Student: A phenylalanine sits beside a tryptophan on one helix of our target, the bacterial HigA-family antidote protein. What suits such a surface?

The target is MAPVSHPGRLLKRELAARKLSANRLALDIGVPSGRITDILNGRRSITADTAVRLGRYFGNAPQFWLDLQSQYDIAVIERDKGAEIDRQVRPADAA

The starting nanobody is EVQLVESGGGLVQAGGSLRLSCVASGITSRLDTNAWYRQPPGNERDWVATIAKTSSLYADSVKGRFTVSRDNAKNTLYLQMNSLEPEDTATYYCWDWYNDIWGQGTLVTVSS

Predicted structure:
């Protein structure tokens, strides 16, 4: 089974590369510092609100962060429930 | 087994351009989020750029000069490096976020 990486790990690497603390980021984007630290430690999802704020801060599309979250969410379901879902779901008729 | 193999490094004059490739083999069927990092001689590894499904993010030092792209048909990640400077000299590594694996690196040397 492939490892599953929470998007907070990428955000942690981004902060390290910029020598930026979680508390400084939280202040700069107007959120409680606990939100950022929870994301960095894999305890909290990146929501649309957070993604828009991060996009404004880093100068990229909010979709960047939401893509990571979506990929993670799907990967977790595949790891944890993939075989069960395969047994339960009948694929649509291709013809 | 999943492997990433970088290529395209070499010696180039300042102001020149170079395109790096990173080919995924094995099972990196989900090249959705990937990154380039670089390690200058005698220094720590620095982040360069990350490409996700719909957008990319760049380190300030390379923004406007480097472009990350991906060809899913070839399972290949690219880094187009333009207006190269001597400080861009480093071993460049590709990274796959989903599998948390690294390539072996390709050396880029930019001479003045």
């Amino acid at each position: 089974m492939a490892p599953v990486s929470h998007p907070g790990r990428l955000l942690k690497r981004e902060l390290a590369a910029r020598k930026l603390s979680a508390n400084r980021l939280a202040l700069d984007i107007g959120v409680p510092s606990g939100r950022i630290t929870d994301i960095l430690n894999g305890r909290r999802s990146i929501t649309a609100d957070t993604a828009v704020r991060l996009g404004r801060y880093f100068g990229n599309a909010p979709q960047f962060w939401l893509d990571l979250q979506s990929q993670y969410d799907i990967a977790v379901i595949e790891r944890d429930k993939g075989a069960e879902i395969d047994r339960q779901v009948r694929p649509a008729d291709a013809a | 087994e999943v492997q990433l193999v970088e290529s395209g490094g070499g010696l180039v004059q300042a102001g020149g351009s170079l395109r790096l490739s990173c080919v995924a083999s094995g099972i990196t069927s989900r090249l959705d989020t990937n990154a380039w990092y670089r390690q200058p001689p005698g220094n720590e590894r620095d982040w360069v750029a990350t490409i996700a499904k719909t957008s990319s993010l760049y380190a300030d030092s390379v923004k406007g000069r480097f472009t990350v792209s991906r060809d899913n048909a070839k399972n290949t990640l690219y880094l187009q490096m333009n207006s190269l400077e001597p400080e861009d000299t480093a071993t460049y590594y590709c990274w796959d976020w989903y599998n948390d694996i690294w390539g072996q690196g390709t050396l880029v040397t930019v001479s003045s």

Tutor: Every structure and outcome here comes from computation, with nothing measured. Numbering runs sequentially along each chain, without an antibody scheme. The starting design has no reliably predicted pose.

Student: Would D32L in CDR1 with W97F in CDR3 make binding worse or better?

Tutor: Neither, by prediction. Losing a charge and shrinking an aromatic leave the pose unsettled, so the start remains the running best.

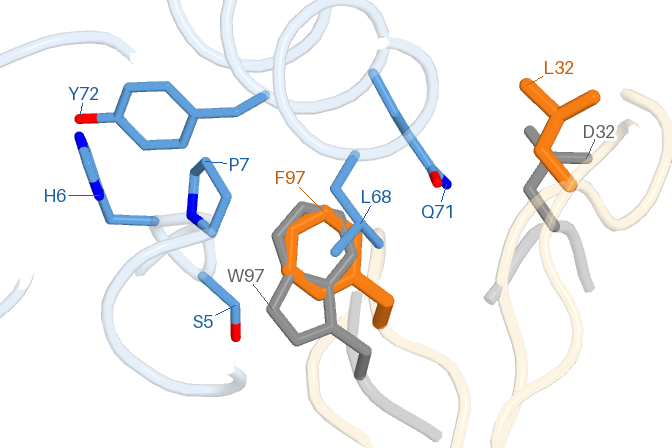
D32L and W97F near target S5, L68 and Q71, with old side chains gray, new ones orange and target residues blue. The close-ups each come from a single predicted structure, whose polar contacts are dashed; the discussion ignores those that don't recur across predictions.

Student: Is D32S with T33F a gain or a loss?

Tutor: A predicted loss. With a small polar residue and a new ring in CDR1, there is still no dependable pose to explain why.

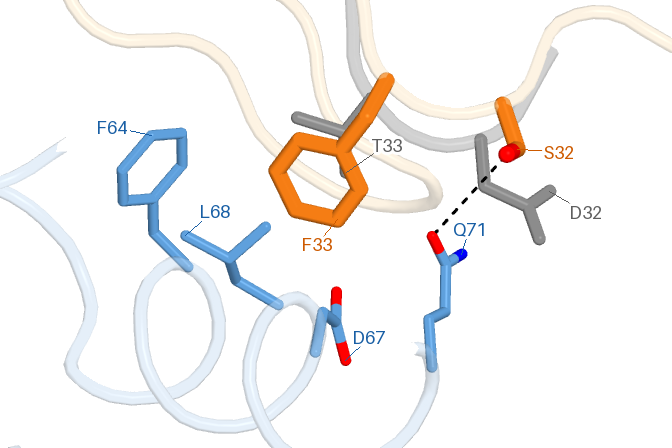
D32S and T33F near target F64, D67, L68 and Q71.

Student: If the running best acquires T33Y and, in CDR2, A52S, which way does binding move?

Tutor: Downward, the model suggests. Both add hydroxyls, but the pose stays too uncertain to assign partners.

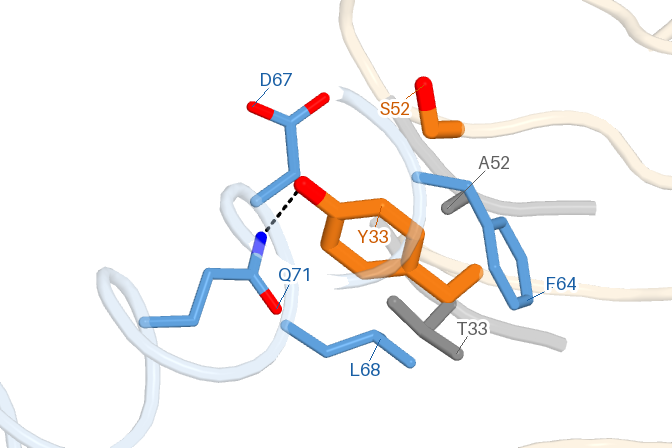
T33Y and A52S near target F64, D67, L68 and Q71.

Student: Is binding better after T33L and S56N?

Tutor: No, it's predicted to be worse, again without a trustworthy pose. Every larger residue tried at binder position 33 has come in a losing pair, so room there may be limited.

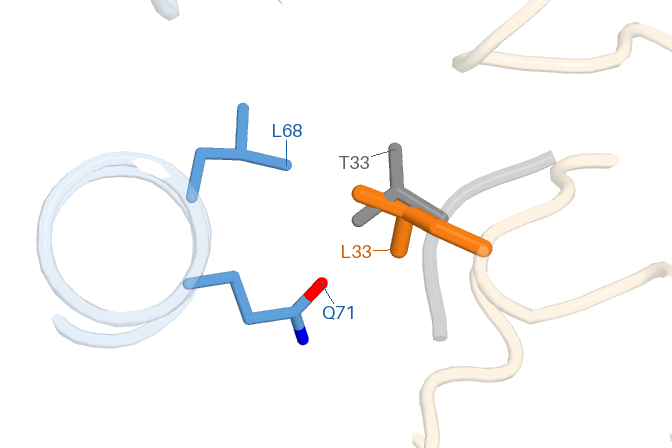
T33L near target L68 and Q71.

Student: Do D32Y and A52V strengthen the binder's hold?

Tutor: Yes, greatly, in the prediction, and a defined pose emerges. Y32 rests against target D67 and Q71, while V52 meets target F64, D67 and L68. The added ring and methyl groups plausibly cover this partly greasy helix face. Both enter the running best.

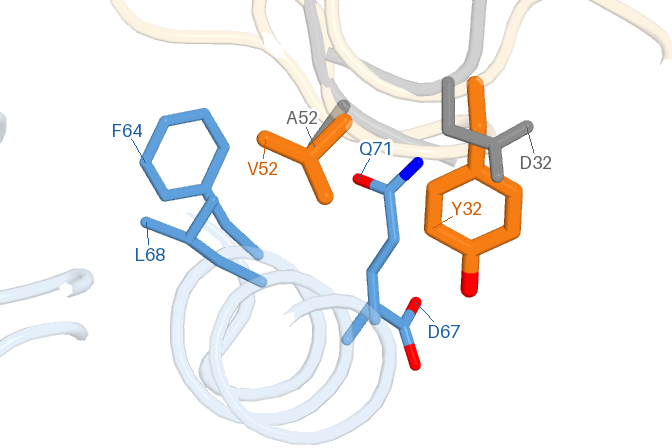
D32Y and A52V with target F64, D67, L68 and Q71.

Student: Do T50W and T54K in CDR2, with W97L and Y98D in CDR3, improve binding, or are they a liability?

Tutor: They improve predicted binding by a wide margin, and all carry forward. W50 keeps threonine's contacts with target L10 and F64, reaches R13, and hydrogen-bonds to E14, presumably through its ring NH. Position 54 has no steady partner either way.

CDR3 shifts. W97 lay against target S5, L68, Q71 and Y72; L97 touches S5, R9 and L10, its backbone bonding to R9. Y98 touched target A75; D98 lies against P3 and V4 and hydrogen-bonds to the side chain and backbone of S5, a natural job for a carboxylate. Binder Y32 trades target D67 for V4, and binder D60 loses its salt bridge to R18. No edit can claim the gain alone.

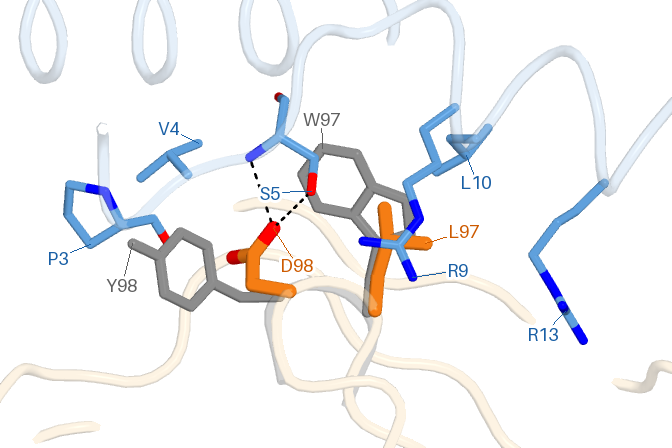
W97L and Y98D with target P3, V4, S5, R9 and L10, the old binder overlaid on the new pose.

Student: Would S55H with N99R make binding worse or better?

Tutor: Better, as modelled, and both join the running best. S55 touched target F64 and hydrogen-bonded to D67. H55 gives up that bond but spreads over A61, Q63 and F64, which may be worth more. N99 had no steady partner, and R99 only grazes target A2.

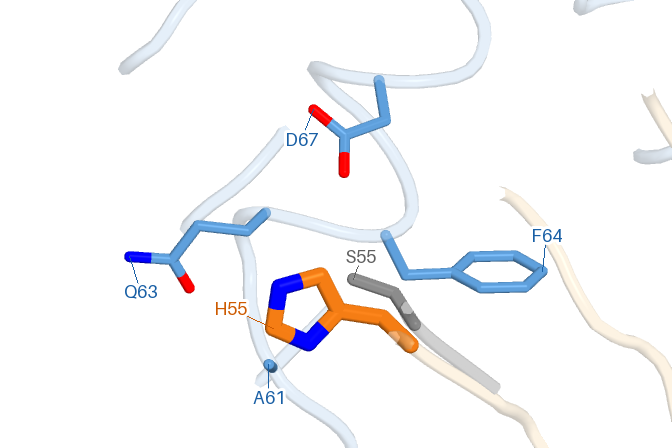
S55H with target A61, Q63, F64 and D67.

Student: Is L57E with R99Y a gain or a loss?

Tutor: A large predicted loss. Binder L57 nestles among target E14, F58, N60, F64 and W65. Glutamate gains a salt bridge to R18 and a hydrogen bond to N60, but abandons the aromatics and brings negative charge near E14, probably a poor trade. Y99 moves from target A2 to P3.

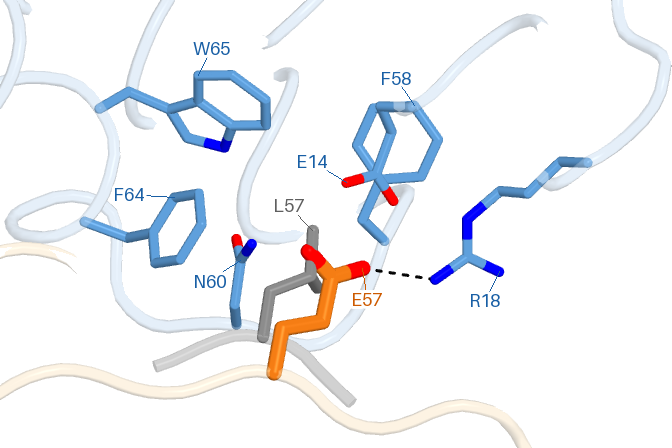
L57E with target E14, R18, F58, N60, F64 and W65.

Student: With Y32L and D98Y, which way does binding move?

Tutor: Sharply downward, by prediction, and the pose becomes unreliable. Y32 had touched target V4 and Q71, and D98 had bonded to S5. Leucine lacks the ring and tyrosine the compact carboxylate; either could matter.

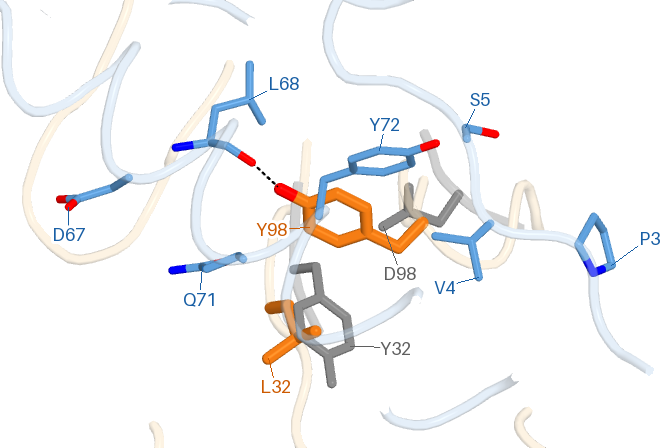
Y32L and D98Y near target P3, V4, S5 and Q71.

Student: Is binding better after reverting with W50T and L97W?

Tutor: No, it's computed to be far worse. T50 keeps target L10 and F64 but loses R13 and the E14 bond. W97 keeps S5 and L10 and reaches L68, but loses R9. Binder D98 also leaves target P3, so the bulky ring may displace the loop.

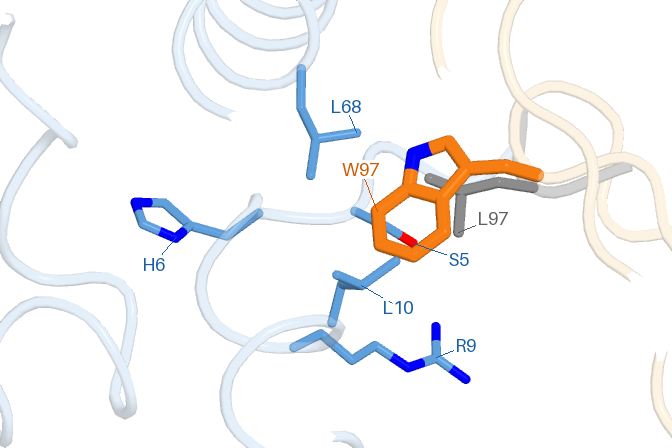
L97W with target S5, R9, L10 and L68, the old binder overlaid on the new pose.

Student: Do T33V and W50T strengthen the hold?

Tutor: No, predicted binding gets much weaker. Valine is threonine's size but lacks the hydroxyl, exchanging a hydrogen bond to target Q71 for contact with L68. T50 again lets go of R13 and E14, and binder L97, though unedited, loses its R9 bond. W50T recurs in heavy losses, but never alone.

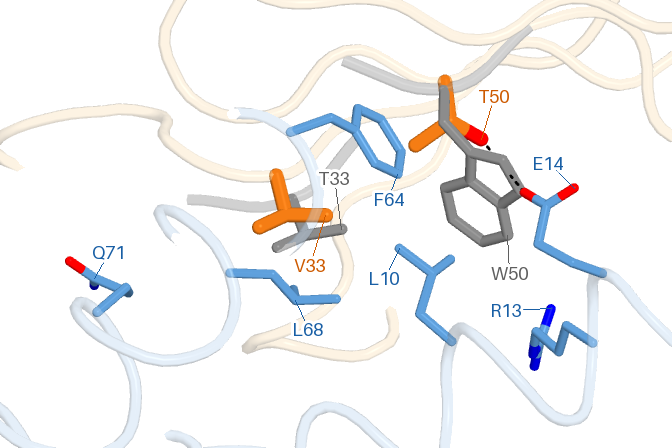
T33V and W50T with target L10, R13, E14, F64, L68 and Q71.

Student: Do T33A and S56N improve binding, or are they a liability?

Tutor: A serious liability, the model says. A33 loses the bond to target Q71 and just brushes L68, while N56 preserves serine's backbone bond to target N60. Binder D98 also loses a bond to S5. Since smaller and equally sized replacements fare badly too, T33 may matter for its hydroxyl as well as its fit.

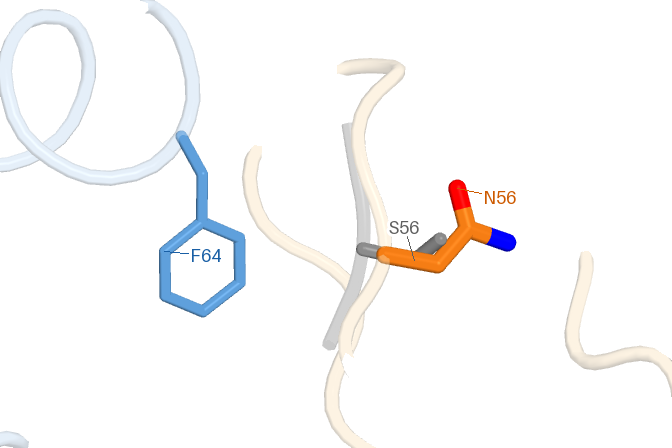
S56N near target F64.

Student: Would L57V with R99T make binding worse or better?

Tutor: Much worse in prediction, with no dependable pose. Shorter valine may fail to reach the target aromatics that leucine touches. R99 only grazed target A2, so I suspect position 57, without proof.

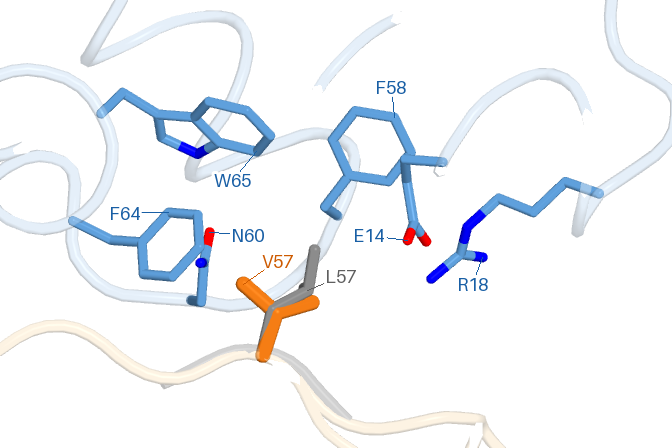
L57V, overlaid on the earlier pose, near target F58, F64 and W65.

Student: Is S56G with Y58N a gain or a loss?

Tutor: A heavy predicted loss, which the contacts don't explain. Position 56 keeps its backbone bond to target N60, position 58 still skims R18, and binder D60 even regains its R18 salt bridge. Glycine might loosen CDR2.

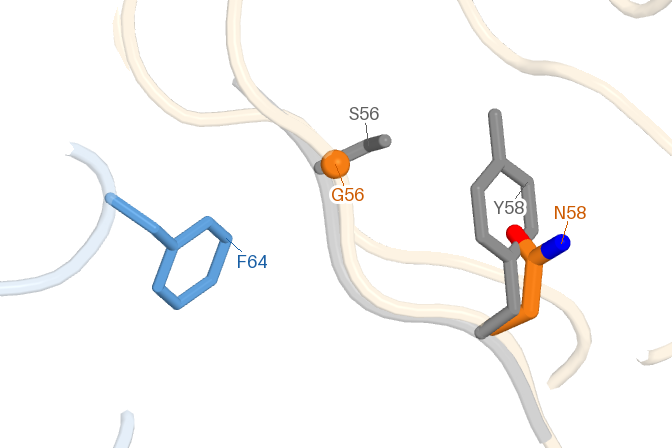
S56G and Y58N near target F64.

Student: With D98F and D100E, which way does binding move?

Tutor: Steeply downward, as computed, and the pose is no longer credible. D100 only brushed target R9, and glutamate keeps its charge. Phenylalanine cannot make D98's hydrogen bonds to target S5, the likelier cause.

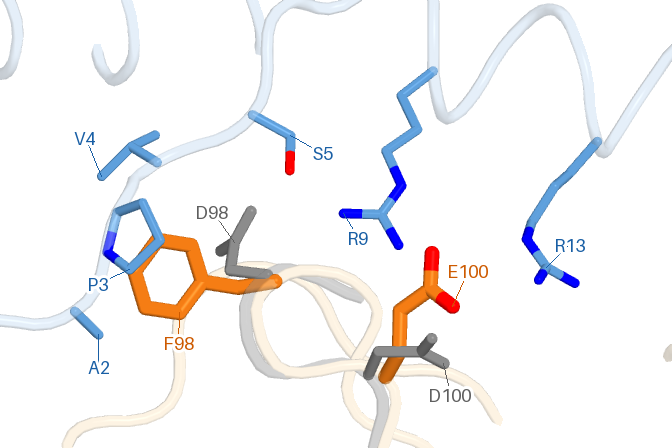
D98F and D100E, overlaid on the earlier pose, near target P3, V4, S5 and R9.

Student: Is binding better after Y32M and L57Q?

Tutor: No, it's expected to be far worse. M32 keeps target Q71 but loses V4. Q57 hydrogen-bonds to target E14 and N60 and still touches F64, yet leaves F58 and W65. Glutamine is uncharged, so lost nonpolar contact may be what it shares with glutamate and valine here.

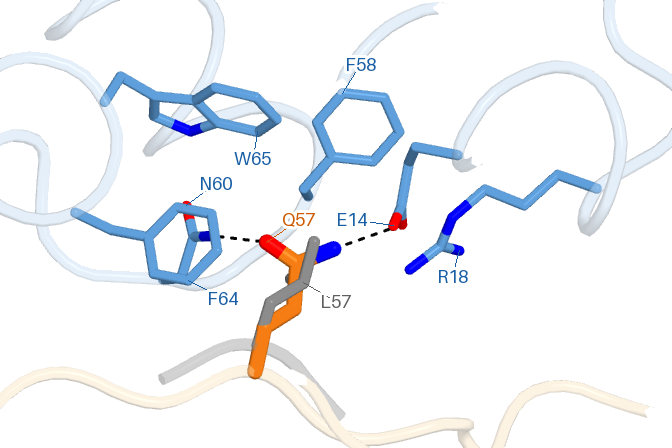
L57Q with target E14, F58, N60, F64 and W65.

Student: Which design is best overall?

Tutor: The one from round seven, carrying D32Y, T50W, A52V, T54K, S55H, W97L, Y98D and N99R. It has a confidently modelled interface and far better predicted binding than the start.

Its sequence is EVQLVESGGGLVQAGGSLRLSCVASGITSRLYTNAWYRQPPGNERDWVAWIVKKHSLYADSVKGRFTVSRDNAKNTLYLQMNSLEPEDTATYYCWDLDRDIWGQGTLVTVSS

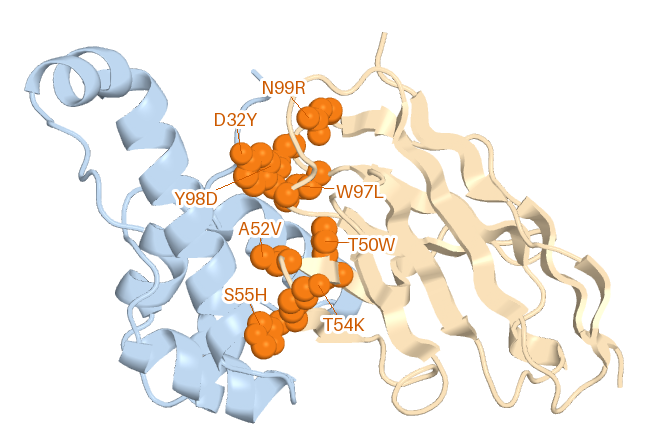
The final complex, with the target pale blue, the binder pale orange and side chains changed from the start as orange spheres.

Student: So what does this target want?

Tutor: Because edits came in groups, individual preferences are inferences. The predictions favor covering target F64 with binder W50, V52, H55 and L57. Position 57 seems to need leucine's nonpolar reach toward target F58 and W65, and position 50 a large ring that can bond to E14. Beside target Q71, they favor aromatic Y32 and the small hydroxyl-bearing T33. Along the target's N-terminal stretch, they favor leucine at 97 and a compact hydrogen-bond acceptor, D98, facing S5.

They disfavor polar or shorter side chains at 57, aromatics at 97 or 98, and replacing T33. Nor does a salt bridge to target R18 appear to compensate for disturbing that arrangement.